# A minibinder against ribosome association toxin RatA

The starting design was a 67-residue minibinder, a short strand followed by four helices, set against ribosome association toxin RatA from a Gammaproteobacteria bacterium.

Target sequence: MIRLLGALAMLGLVSSTRAGEVEQLDVEHQDGIYNITMTFSVAAPLGAVRAVLTDYAHLSALNSAIVESQVLLARNDNSTRVRTRTKDCILFLCADITRIEDVTSDGAGGFQATIVPGLSDMKSGLARWRIQSRKEITRIAFDARMEPDFWIPPLIGPMLIKHRLRTHLKETAENVERLAAARH

Starting design: LKFYFATRDEIRELVEELGEDIIDNPELYQRILESAEEFAKKNNYSDDELEEAKEAFEEAVEEVRRR

Every structure and binding outcome described here was predicted by computation, and none was measured.

The binder's strand paired with a target strand, with backbone hydrogen bonds running from binder K2, Y4 and A6 to target D96, C94 and F92. Hydrophobic binder side chains surrounded the target loop carrying L91 and F92. Helix 1 reached L160, H163 and R164 on a helical stretch of the target, while helix 3 lay against target W151 and I156. Each candidate was built on the best design so far, the incumbent, and compared with it.

## The paired strand and helix 1

The first candidate carried F3L, in the binder's strand, and predicted binding was enhanced. Leucine rested against target L93, A95 and F150, just as phenylalanine had. The contacts did not explain the gain, though a smaller aliphatic side chain may have fitted this hydrophobic patch more easily. Binder S35 also picked up target P153. F3L was carried forward.

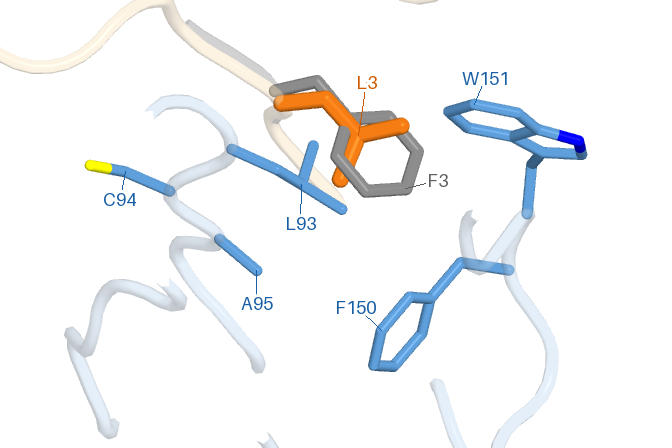
F3L beside target L93, A95 and F150, with the old side chain gray, the new one orange and target residues blue. Dashes in these pictures mark polar contacts in a single prediction; the description keeps to bonds found in a majority of the models.

Under L18Y, in helix 1, predicted affinity went up. Leucine had touched target L160 and H163. Tyrosine kept both, extended to I90 and R164, and hydrogen-bonded to the I90 backbone. The larger aromatic ring probably filled the space between the target's strand and helix more completely. L18Y joined the incumbent.

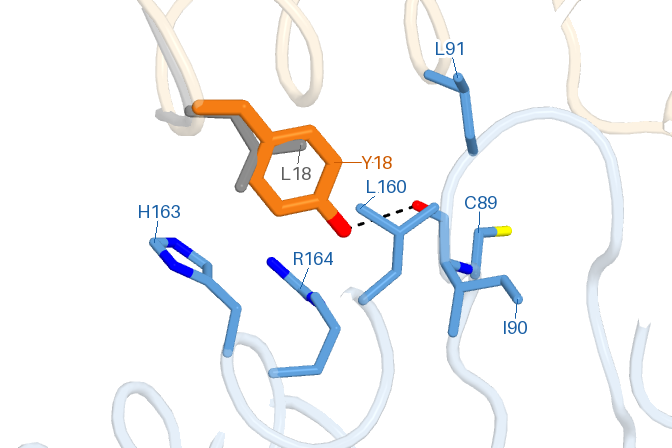
L18Y among target I90, L91, L160, H163 and R164.

## Helices 3 and 4 and the N-terminus

For F39L, in helix 3, the direction of computed binding was downward. Phenylalanine had lain against target L93 and W151, and leucine touched both as well as F92. Since no partner was lost, the likely cost was in the quality of packing, with a broad ring suiting the tryptophan better than a branched chain. F39 stayed.

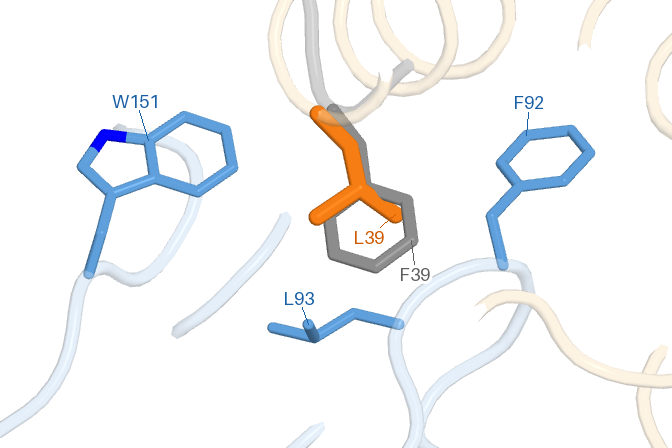
F39L with target F92, L93 and W151.

Introduced into helix 3 of the incumbent, L33F/K42A produced a large loss in predicted binding. Binder L33 had made no steady target contact, and phenylalanine there only grazed target F92. Alanine gave up the lysine's contact with target W151. Elsewhere, binder Y18 lost its packing and hydrogen bond with target I90, and S35 left target I156, although Y18 gained target L91 and F5 gained target L93. Uncovering the tryptophan or disturbing the helices with a bulky ring could each have been responsible. Neither change was kept.

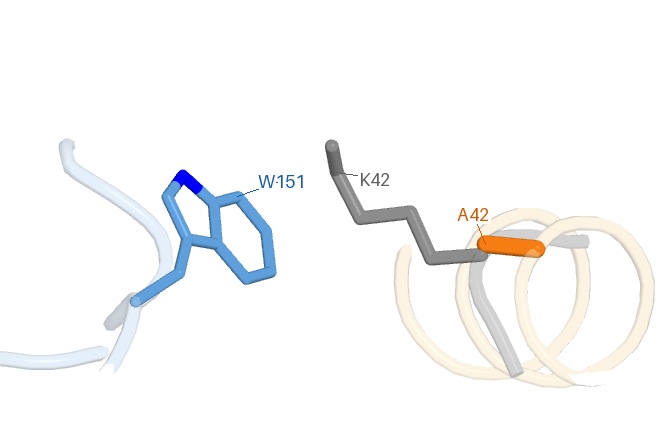
K42A beside target W151.

The binder bearing L1D, at its N-terminus, was predicted to engage the target about as tightly as the incumbent. Leucine had touched target D121 and F150, and its backbone had hydrogen-bonded to D121. Aspartate held no lasting contact, perhaps because it was repelled by D121, and binder Y18 also lost packing against target I90 and R164. These losses apparently cost little. The incumbent stood.

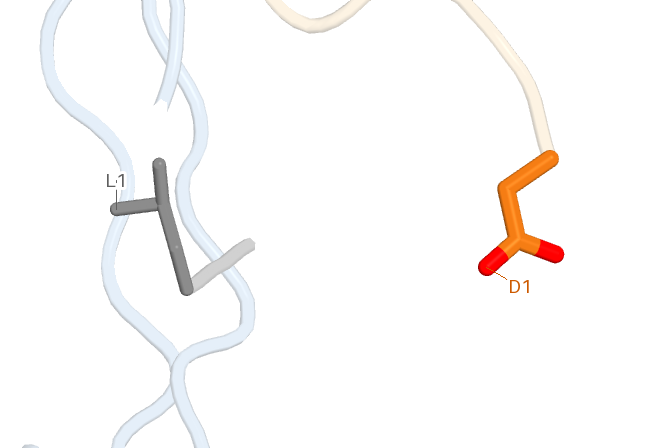
L1D, with the old binder laid onto the new pose.

The next candidate carried K54I, in helix 4, and modelled binding was essentially unaffected. Lysine and isoleucine alike only brushed target F92, so the added hydrophobic surface probably had little to cover. Binder S35 slipped away from target I156. K54 was retained.

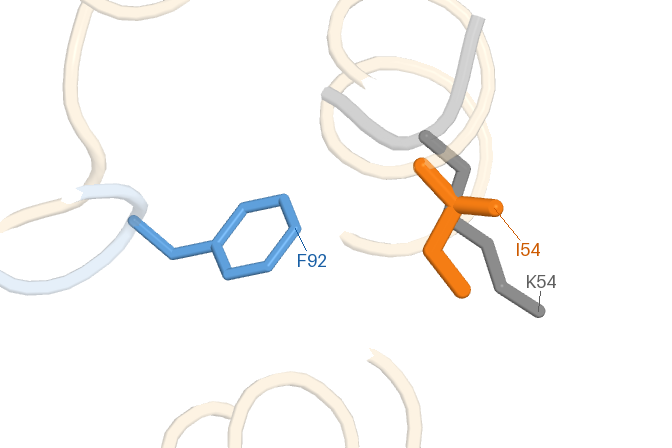
K54I near target F92.

Under K42I, in helix 3, predicted affinity held steady. Isoleucine leaned on target W151 as lysine had, which suggested that this contact relied on the lysine's hydrocarbon stem and did not need its charge. That fitted a role for covering W151, but did not establish K42A as the cause of the earlier loss. The change was not adopted.

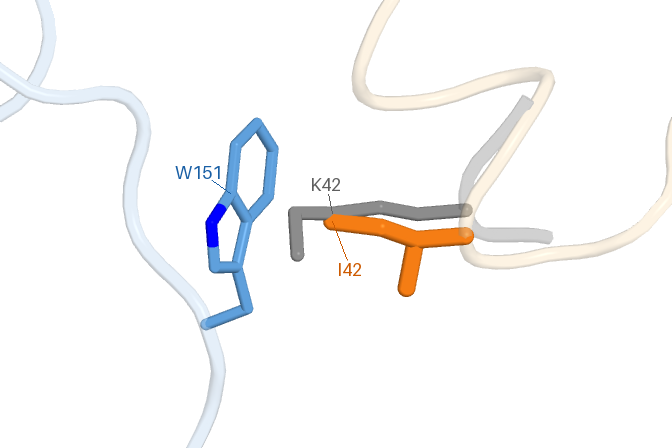
K42I beside target W151.

## Around the target's L91 and F92

For Y4R/A36M, in the strand and helix 3, computed binding moved upward. Arginine preserved the backbone pairing and packing with target C94 but gave up the tyrosine's contacts with K87 and A95. Methionine met target F92 as alanine had, and its longer, flexible chain may have enclosed the ring better. Binder Y18 gained target L91 and a hydrogen bond to the L160 backbone while leaving R164, and binder I11 lost target F92. Neither change was tried alone, so the credit could not be divided. Both were carried forward.

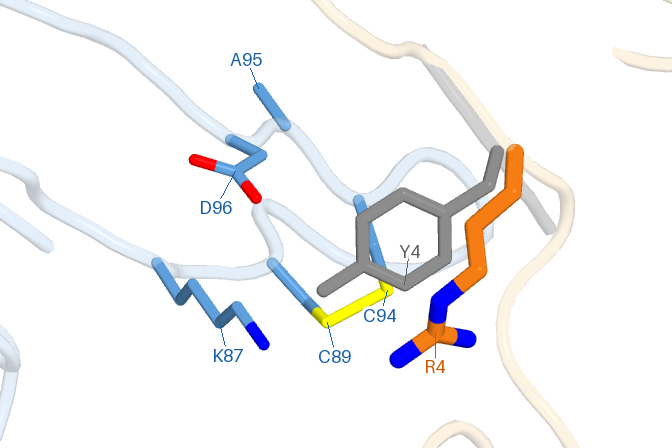
Y4R with target K87, C94, A95 and D96.

Introduced into helix 3, I32T produced no net change in predicted binding. Threonine kept the isoleucine's partners, target L91, F92 and I156, so a smaller, more polar side chain with the same branching seemed to suffice. Binder I11 regained target F92, Y18 exchanged its hydrogen bond to target L160 for contact with R164, and L28 lost target I156. I32 stayed.

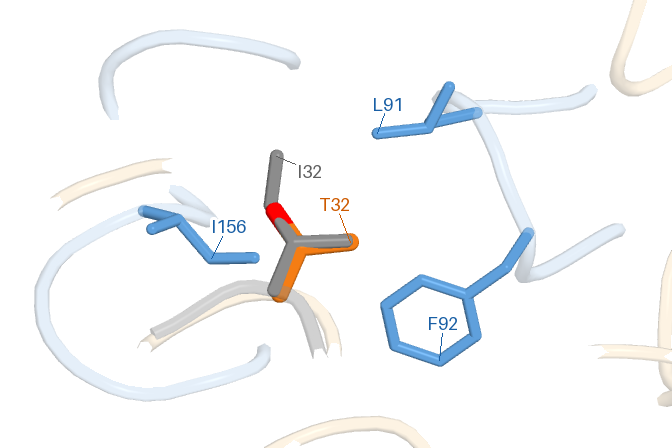
I32T among target L91, F92 and I156.

The binder bearing Y18F/I22L, in helices 1 and 2, was expected to hold the target about as tightly as the incumbent. Without the hydroxyl, position 18 lost its hydrogen bonds to the backbone of target I90 and L160. It also left I90 and L91, but the ring remained against L160 and H163. Binder I22 had skimmed target L91, whereas leucine made no consistent contact. The ring therefore seemed to matter more than the hydrogen bonds. The pair was set aside.

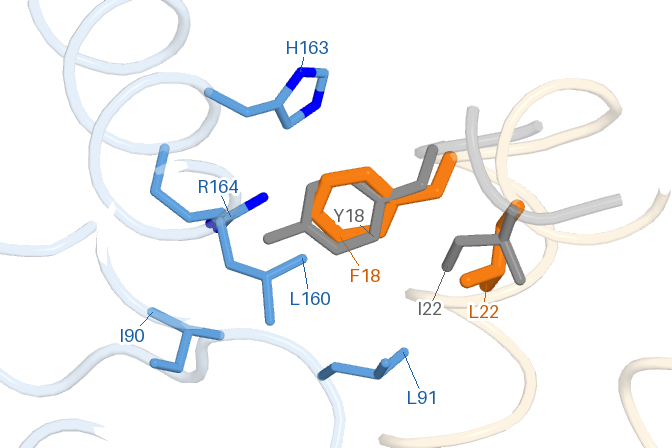
Y18F/I22L with target I90, L91, L160 and H163.

Another candidate carried Y18F/N44G, and predicted binding was again about the same. Phenylalanine lost the tyrosine's hydrogen bonds and its contact with target I90, but kept L91, L160 and H163. Binder I22 settled against target L91. Position 44, in a binder loop, had no steady target contact as either asparagine or glycine. This supported the view that the hydroxyl was dispensable, although Y18F was never tested alone. The incumbent was unchanged.

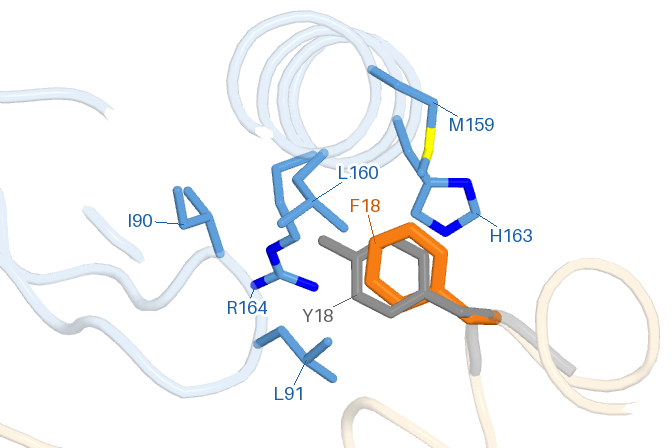
Y18F among target I90, L91, M159, L160 and H163.

Under L14M/S35A, in helices 1 and 3, predicted affinity went up. Methionine touched target C89, L91 and R164, as leucine had. Alanine kept the serine's contact with target F92 and lost I156. Binder Y18 regained target R164 but lost its hydrogen bond to I90, and binder I22 closed on target L91. Methionine may have adapted better to its site, or alanine may have stabilized the helix and removed a hydroxyl from hydrophobic surroundings. The contributions could not be separated, and both changes entered the incumbent.

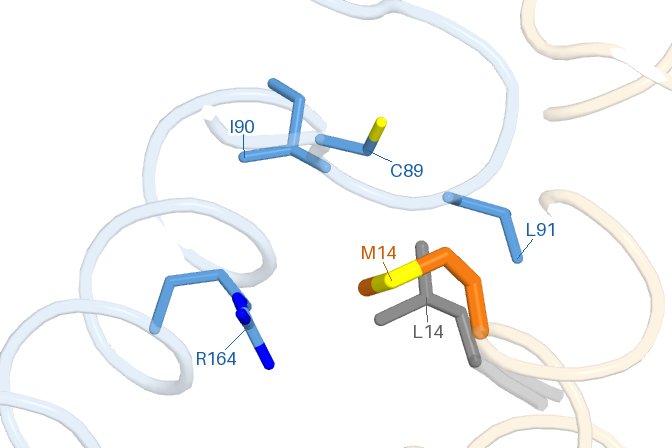
L14M with target C89, I90, L91 and R164.

## The binder's N-terminal segment

For F5I, in the strand, computed binding moved in neither direction. Phenylalanine had rested on target F92, which isoleucine scarcely reached. Binder K2 formed a salt bridge with target D121, while L1 left target D121 and F150 and K42 left target W151. The new charge pair may have offset the lost packing. F5 was retained.

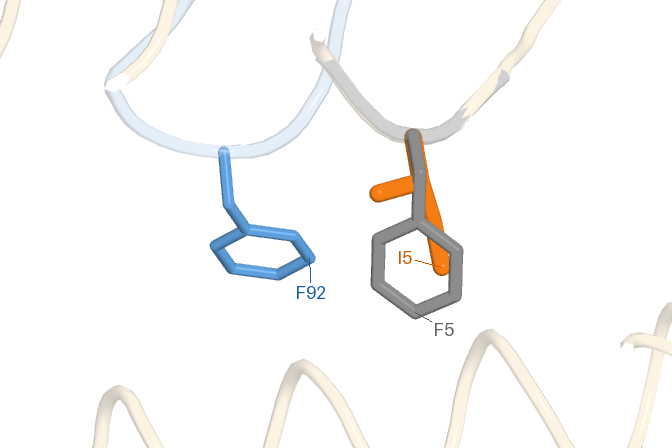
F5I beside target F92.

Introduced into the incumbent, L1V produced no net change in modelled binding. Valine kept the leucine's contacts with target D121 and F150, added I97, and hydrogen-bonded to D121 through its backbone. Binder E38 also gained a hydrogen bond to target W151. Extra contacts brought no evident benefit, possibly because a chain end is mobile. L1 stayed.

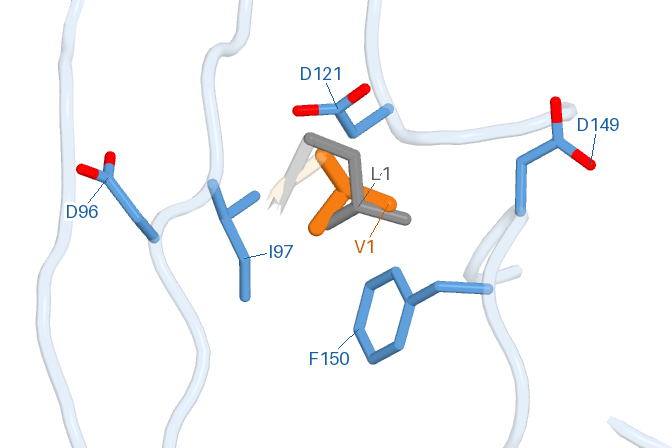
L1V with target I97, D121 and F150.

The binder bearing L1M was predicted to engage the target about as tightly as the incumbent. Methionine gave up target D121 and F150 and only grazed D96. Binder K2 took over D121 with packing and a salt bridge, and L3 gained target L93. As with aspartate and valine, the identity of this terminal residue appeared to matter little. The change was not kept.

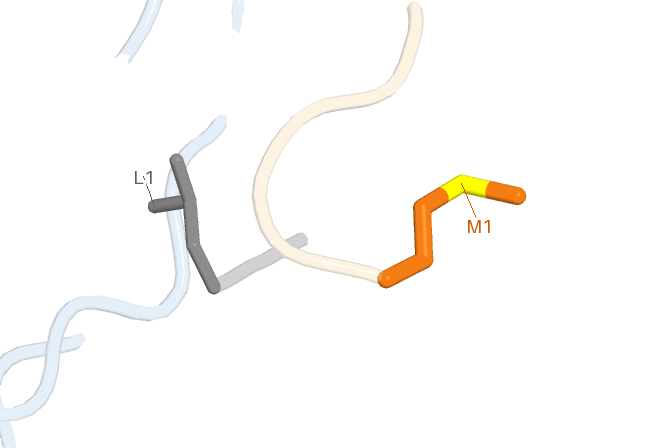
L1M, with the old binder laid onto the new pose.

## The interface as a whole

The best design carried F3L/Y4R/L14M/L18Y/S35A/A36M. It was predicted to bind far better than the starting design, and its interface was modelled with confidence.

Final design: LKLRFATRDEIREMVEEYGEDIIDNPELYQRILEAMEEFAKKNNYSDDELEEAKEAFEEAVEEVRRR

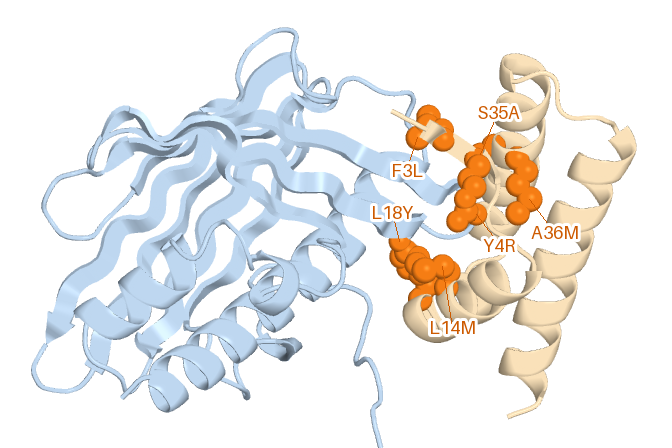
The final complex, with the target pale blue, the binder pale orange and side chains that differ from the start as orange spheres.

The predictions favored a binder that paired its backbone with target F92, C94 and D96 and wrapped target L91 and F92 in nonpolar side chains. The clearest individual preferences were for leucine over phenylalanine at binder position 3, an aromatic ring at 18 against target L160 and H163, and phenylalanine at 39 beside target L93 and W151. Binder M14 with A35, and R4 with M36, were favored as pairs.

Position 1 tolerated varied side chains, and isoleucine at 5, 42 or 54 or threonine at 32 made little difference. The predictions argued against shrinking F39 to leucine and, most strongly, against combining phenylalanine at 33 with alanine at 42.